# An antibody against a CDGSH iron-binding domain

The antibody Fv described here covered a patch of strands and flanking loops on an iron-binding zinc finger CDGSH type domain-containing protein. That surface mixed lysine and arginine with aspartates, small polar residues and a few nonpolar side chains.

Target: MSKVQIKVMDNGSFRVTGDVELIDADGNKFETKPTFSLCRCGQSQKMPFCDGNHKGKFDSCVRAAKILDEQ

Starting antibody: VH: QVQLQESGAGLVKPSETLSLTCGVAGGSISDQVWSWIRQPPGKGLEWIGEIYDARLTSYNPSLKSRVTISVDTSKSQFSLKLSSVTAADTAVYYCARLDYEETFGTPFDYWGQGTLVTVSS VL: DIQMTQSPSILSASVGDRVTITCRASQSTASQLAWYQQKPGKAPTLVIYDADDLASGVPSRFSGTESGTEFTLTISSLQPDDFATYYCQQSWEIPYTFGQGTKLEIK

Folding the sequences together gives this model.
């Protein structure tokens, strides 16, 4: 079974790779490819897809939860 | 690093099936998007299609009725079959992978060396 | 389909020149545009991705720009290694499409 990857890009998009259905609030499907990028900055003119409007104006570096007690 | 190498017959008769294999070394074939791209001699590049895992494919609509891309994970290989070939299918065929971590598009960062397939009687 | 039109088809230049190659998309690419360099008998190599981002290991004399549906690749001071054919490629919409190429020749 293939798995879906959603990579949270530093200062950028959600990069999706895999077999997904992307749907709107009414349940209608978007056309998608095996890999595509979703807007994270909220500024895309092609919502929900990334169009590069994050560049130079979106500061967000997210990492999965840290295990603080391992120290 | 990942290395890609095309193999297959360099000469195919008209109306037969072109069949190529791309060997993947130095990395996992799983969880990656693999592509075929071709270039007729002295001409530009044409994207043929891509595959994620064994089943999720996207093909160039101009070739979709004749093309099949598949993955064999046990051999670390993916393959191209193009049926009913004509002289117009003569080209250098490249396998490629998207592996650029900082992109929101789909550039091809890893390419095989390319293999010429000639369609001739 | 998104058609990618490059100009010029052939560009003659000397070492040290500043050169610009243009690519025009028939519709929006959402900045999903790449530039490749290809030398004779070799596979293409990535130069620019996402319209204006420099690929790893590519010299800083290369740069990309975008204005609407028009994209440029600029080499600020041409070096002998830069004589090659250049292609733009969009990946916004299937089928992914390439420009026809620009051959950069020594003058």
């Amino acid at each position: 079974m293939s798995k879906v990857q959603i990579k949270v890009m530093d200062n950028g998009s959600f990069r999706v790779t895999g077999d997904v259905e992307l749907i709107d609030a009414d349940g209608n499907k978007f056309e998608t490819k095996p890999t595509f990028s979703l807007c994270r900055c909220g500024q895309s003119q092609k919502m929900p897809f990334c169009d590069g409007n994050h560049k130079g104006k979106f500061d967000s570096c997210v990492r999965a939860a840290k295990i603080l007690d391992e120290q | 690093q990942v290395q890609l190498q095309e193999s297959g017959a360099g000469l195919v008769k008209p109306s037969e099936t072109l069949s190529l294999t791309c060997g993947v070394a130095g990395g996992s074939i799983s969880d990656q998007v693999w592509s075929w791209i071709r270039q007729p001699p002295g001409k530009g590049l044409e994207w043929i299609g891509e595959i994620y895992d064994a089943r999720l494919t996207s093909y160039n609509p101009s070739l979709k009725s004749r093309v099949t891309i598949s993955v064999d994970t046990s051999k670390s290989q993916f393959s191209l079959k193009l049926s009913s070939v004509t002289a117009a299918d003569t080209a250098v065929y490249y396998c490629a992978r998207l592996d650029y971590e900082e992109t929101f598009g789909t550039p091809f960062d890893y390419w095989g060396q390319g293999t010429l397939v000639t369609v001739s009687s | 389909d998104i058609q990618m039109t490059q100009s010029p088809s052939i560009l003659s230049a000397s070492v040290g020149d500043r050169v610009t190659i243009t690519c025009r998309a028939s519709q929006s690419t959402a900045s999903q545009l790449a530039w490749y360099q290809q030398k004779p008998g070799k596979a293409p190599t990535l130069v620019i991705y996402d319209a204006d981002d420099l690929a790893s290991g590519v010299p800083s004399r290369f740069s990309g720009t975008e204005s609407g549906t028009e994209f440029t690749l600029t080499i600020s001071s041409l070096q002998p290694d830069d004589f090659a054919t250049y292609y733009c490629q969009q990946s916004w919409e299937i089928p992914y499409t390439f420009g026809q190429g620009t051959k950069l020749e020594i003058k």

All structures and outcomes were computed, and none was confirmed by experiment. Numbering runs sequentially along each chain, without an antibody numbering scheme. Each variant was made from the current lead, initially the starting antibody, and compared with it.

## CDR-H3 and the surrounding loops

Heavy-chain F104->Y came out level in the prediction and was not kept. Both rings lay against target C50, D51, G52, H54 and K55, while the residue's backbone hydrogen-bonded to target R15 and S37. The added hydroxyl apparently contributed little.

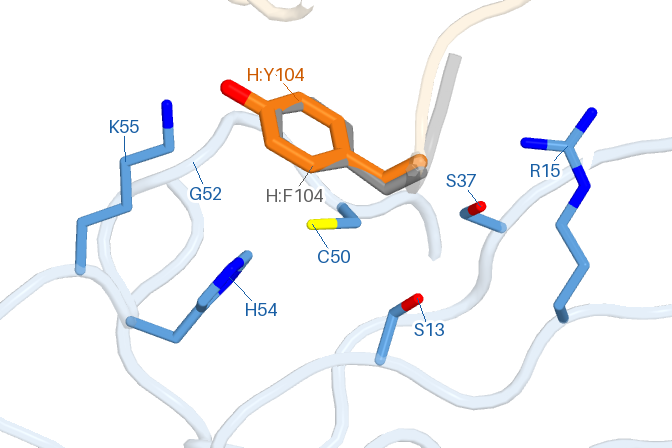
Heavy-chain F104->Y, with the old side chain gray, the new one orange, and target residues including R15, C50 and H54 blue. In every panel, a dashed line is a polar contact in that particular model; the text follows the consensus of the predictions, so the two can differ.

Heavy-chain S58->I/T106->Q with light-chain D52->L/I94->T was predicted to bind worse. In the lead, light-chain D52 formed a salt bridge with target K55 and light-chain I94 rested on target K33, while the heavy-chain pair only grazed the surface. Losing the bridge may have mattered, but the variant could not be placed reliably and no substitution was isolated.

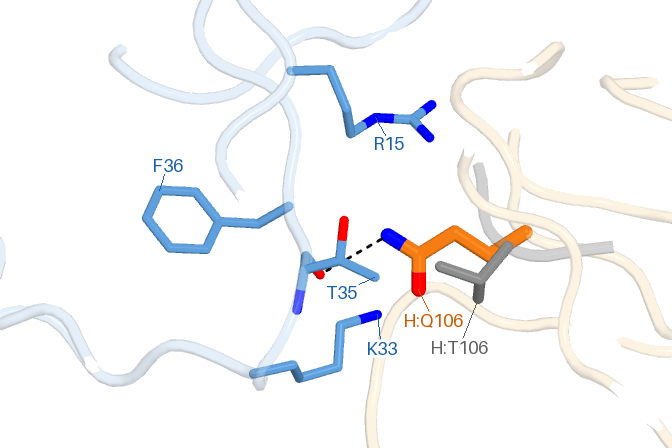
Heavy-chain T106->Q near target R15, K33, T35 and F36.

Heavy-chain F104->S fell far behind in the prediction, with no dependable binding geometry. Serine was probably too small and polar to replace the ring against the target's C50 to K55 loop.

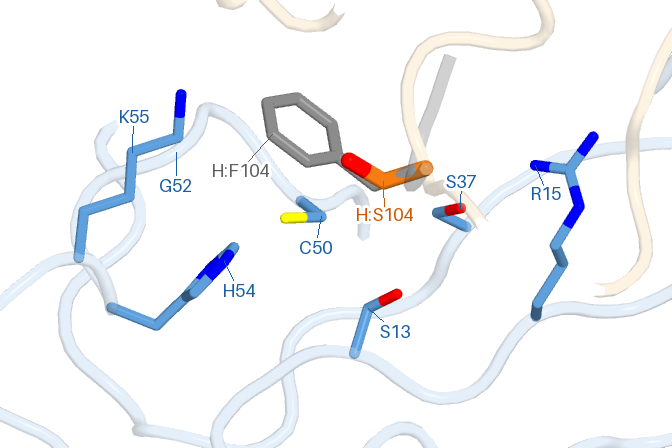
Heavy-chain F104->S, laid onto the lead's pose, beside target C50, G52 and H54.

Heavy-chain F104->M was expected to hurt, and its placement was also uncertain. Methionine retains nonpolar bulk but is flexible. Its smaller penalty than serine, together with the tolerance of tyrosine, suggested that bulk helped and a flat aromatic ring fitted best.

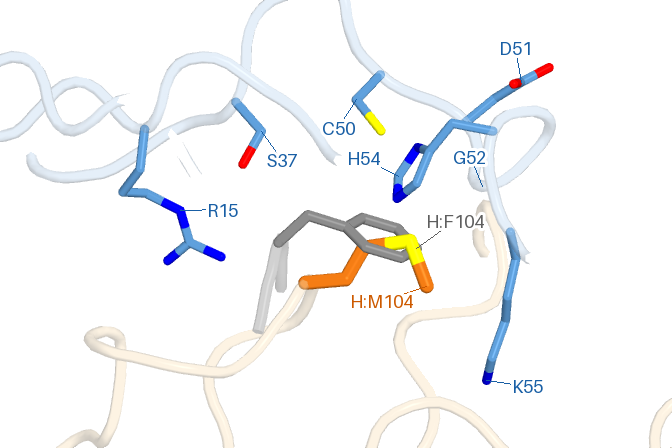
Heavy-chain F104->M beside target C50, D51, H54 and K55.

Heavy-chain E102->I was predicted to bind far worse. The glutamate had only brushed target M9, and the variant gave no trustworthy complex, so the contacts did not explain the loss.

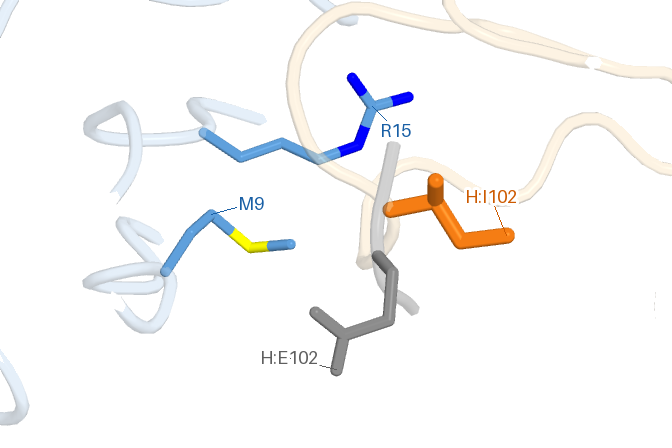
Heavy-chain E102->I, laid onto the lead's pose, near target M9 and R15.

Heavy-chain Y100->T came out ahead in the prediction and became the current lead. The tyrosine had made no consistent contact, whereas threonine settled against target R15 and T35. Heavy-chain V33 also reached target T35, suggesting that the smaller side chain let the antibody sit closer to the strands.

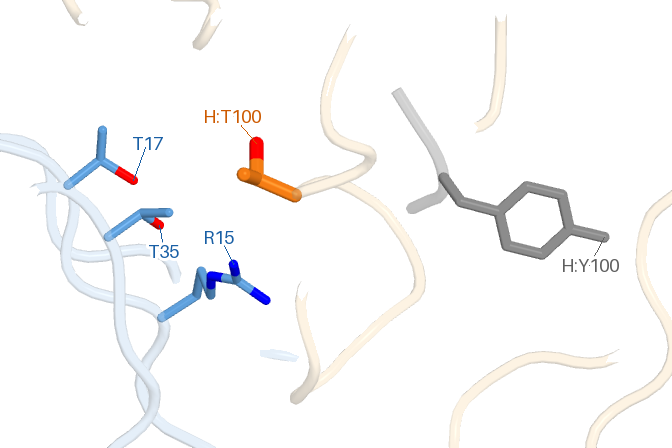
Heavy-chain Y100->T by target R15, T17 and T35, with the old binder laid onto the new pose.

## CDR-H2 and the light-chain loops

Heavy-chain D53->N/R55->E/F104->Y with light-chain S31->G left predicted binding about the same, and the lead stood. Heavy-chain N53 stayed against target S2, and heavy-chain E55 hydrogen-bonded to that serine, which arginine had only skimmed. Heavy-chain Y104 gained a hydrogen bond to the backbone of target D51 but lost contact with target R15 and K55. Light-chain G31 lost serine's bond to that same backbone. Gains and losses may have cancelled.

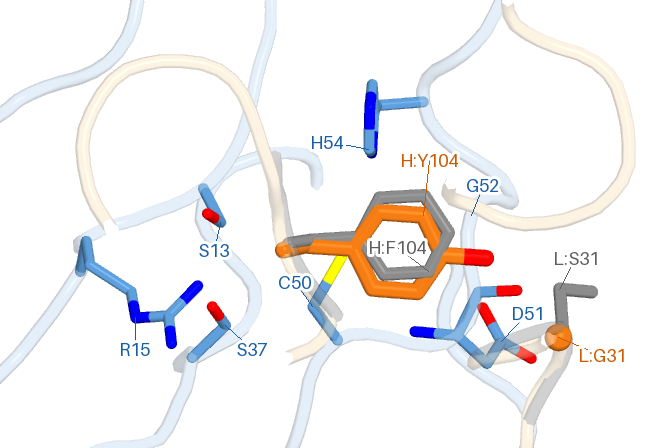
Heavy-chain F104->Y and light-chain S31->G around target S37, C50, D51 and H54.

Heavy-chain S58->V/T106->E with light-chain A30->I/W92->Y was expected to hurt greatly. In the lead, heavy-chain S58 met target P34, light-chain A30 met target D51, and light-chain W92 covered target K46 and F49. Shrinking the tryptophan or crowding the smaller sites could have been costly, but without a reliable structure the cause stayed open.

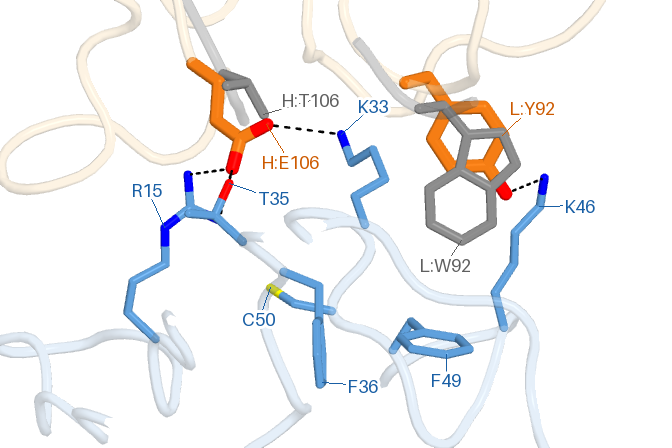
Heavy-chain T106->E and light-chain W92->Y near target R15, T35, K46 and F49.

Light-chain I94->Y came out behind in the prediction. Either side chain leaned on target K33, but heavy-chain V33, E50 and Y52 lost contacts with target T35, P34 and K3, respectively. The larger ring may have shifted the heavy chain in this particular lead.

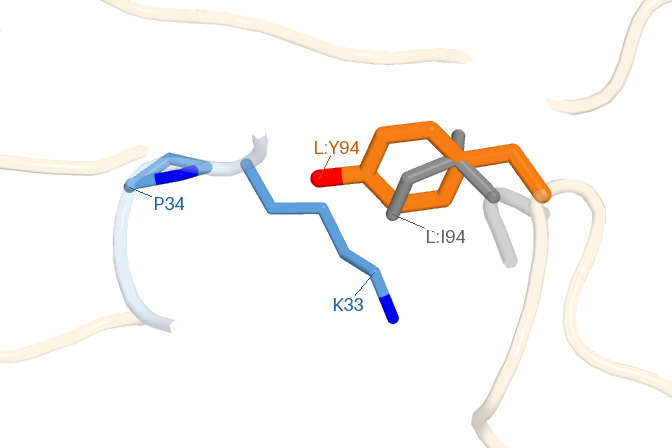
Light-chain I94->Y beside target K33 and P34.

## Around target R15, T35 and the N-terminus

Heavy-chain D31->G/T103->S/T106->N with light-chain I94->Y was predicted to bind better, and all four substitutions were carried forward. Heavy-chain N106 hydrogen-bonded to target R15 and the backbone of target T35, both of which threonine had scarcely reached. The backbone of heavy-chain G31 bonded to target S2, heavy-chain S103 preserved the bonds to target R15, and heavy-chain R55 gained a salt bridge with target D19.

Asparagine's amide can both donate and accept hydrogen bonds, which plausibly suited this polar site, although no single substitution could be credited. Light-chain Y94, still against target K33, had been unfavorable alone and may have been offset or accommodated by the others.

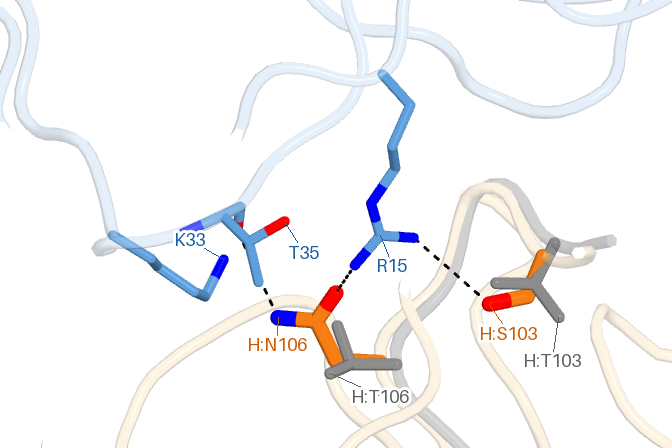
Heavy-chain T103->S/T106->N with target R15, K33 and T35.

Heavy-chain G31->A/E50->L/N106->F with light-chain Y94->R landed far behind in the prediction. Heavy-chain F106 lay against target R15, T35 and F36 without asparagine's hydrogen bonds, and heavy-chain A31 lost the bond to target S2. Heavy-chain L50 pressed against target P34, while light-chain R94 put a positive charge beside target K33. Together, the changes seemed to trade well-matched polar contacts for less suitable packing.

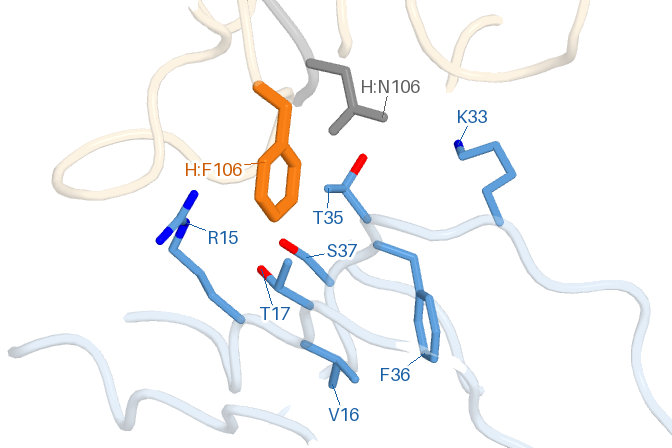
Heavy-chain N106->F among target R15, T35 and F36.

Heavy-chain R55->E, this time alone, was predicted to bind worse. Arginine had touched target M1 and paired with target D19, while glutamate held no lasting contact and was probably repelled by that aspartate. The bridge was absent from the earlier lead, which may explain why the same substitution was tolerated there in combination.

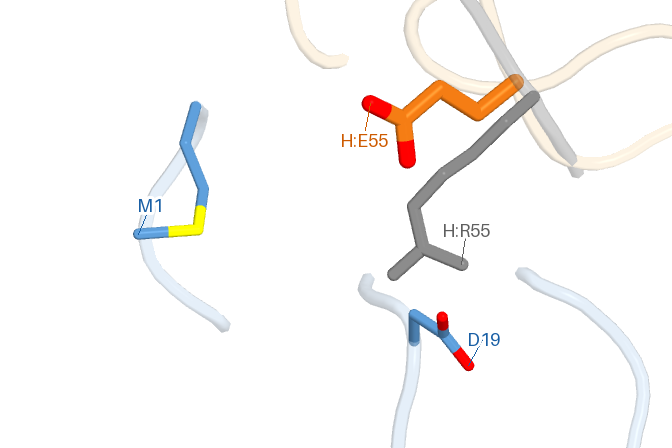
Heavy-chain R55->E near target M1 and D19.

## Beside target P34 and T35

Heavy-chain S30->G/Y52->N/L98->F with light-chain Y94->D was expected to hurt badly. Heavy-chain Y52 had spread across target T17, G18 and P34. Asparagine hydrogen-bonded to the backbones of the latter two but covered less surface. Light-chain D94 hardly reached target K33 despite its opposite charge, heavy-chain F98 stayed against target T35, and hydrogen bonds to target S2 were lost. Removing the tyrosine rings was one plausible cause.

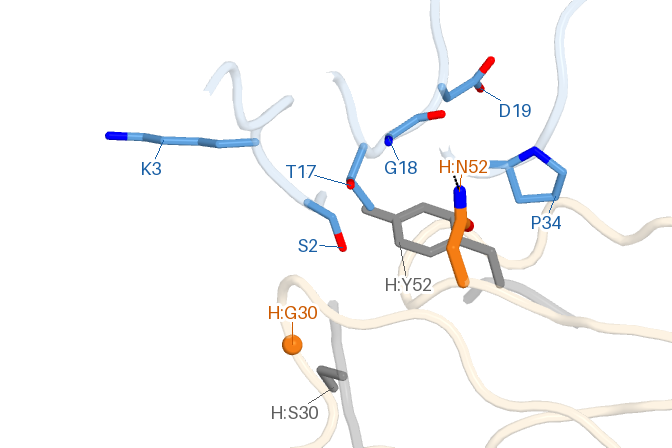
Heavy-chain S30->G/Y52->N near target S2, T17, G18 and P34.

Heavy-chain L98->I moved ahead in the prediction and became the current lead. Leucine had rested on target T35, whereas isoleucine only grazed target R15 and T35, and heavy-chain T100 gained contact with target R15. Branching nearer the backbone may have helped indirectly by positioning CDR-H3.

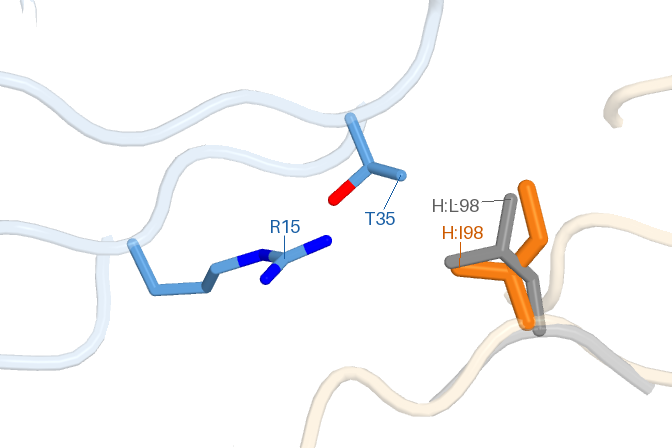
Heavy-chain L98->I beside target R15 and T35.

Heavy-chain E50->I was predicted to bind far worse. Isoleucine sat against target P34, which glutamate had only brushed, and nearby CDR-H2 residues gained contacts with target S2, K3 and G18. However, heavy-chain Y52 left target P34, and heavy-chain G31 and S103 lost hydrogen bonds to target S2 and R15, respectively. The nonpolar branch apparently displaced more useful interactions.

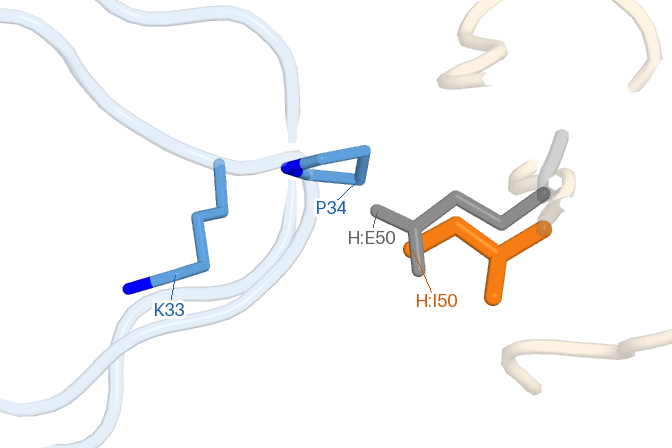
Heavy-chain E50->I beside target K33 and P34.

## The interface as a whole

The best design carried heavy-chain D31->G/L98->I/Y100->T/T103->S/T106->N and light-chain I94->Y, and was predicted to bind far better than the start.

Its sequence: VH: QVQLQESGAGLVKPSETLSLTCGVAGGSISGQVWSWIRQPPGKGLEWIGEIYDARLTSYNPSLKSRVTISVDTSKSQFSLKLSSVTAADTAVYYCARIDTEESFGNPFDYWGQGTLVTVSS VL: DIQMTQSPSILSASVGDRVTITCRASQSTASQLAWYQQKPGKAPTLVIYDADDLASGVPSRFSGTESGTEFTLTISSLQPDDFATYYCQQSWEYPYTFGQGTKLEIK

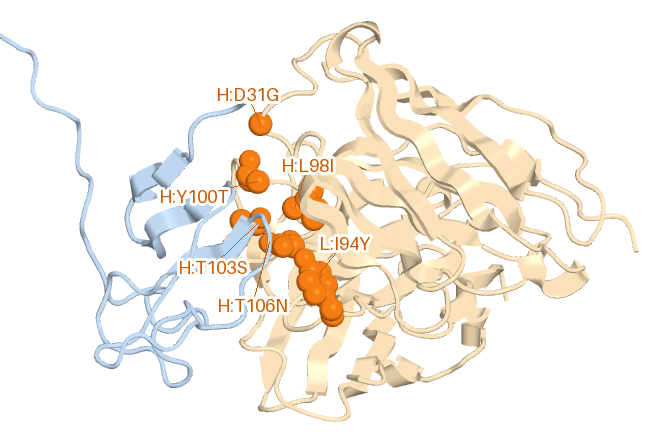
The final complex, with the target pale blue, the antibody pale orange, and side chains that differ from the start as orange spheres.

The predictions favored compact polar residues against target R15 and T35, supplied by heavy-chain T100, S103 and N106, with isoleucine nearby at heavy-chain 98. The target loop around C50 called for an aromatic ring at heavy-chain 104.

Around that center, the favored design set heavy-chain Y52 over target T17, G18 and P34, light-chain W92 over target K46 and F49, and light-chain Y94 and Y96 against target K33. It also matched charges, pairing heavy-chain R55 with target D19, heavy-chain E101 with target K7, and light-chain D52 and D53 with target K55. Most of these outer contacts were not tested individually.

The predictions argued against tyrosine at heavy-chain 100, a non-aromatic residue at heavy-chain 104, and reversing the charge of heavy-chain R55 once it formed its bridge. They also disfavored isoleucine in place of heavy-chain E50 or E102, even though those glutamates made little direct contact with the target.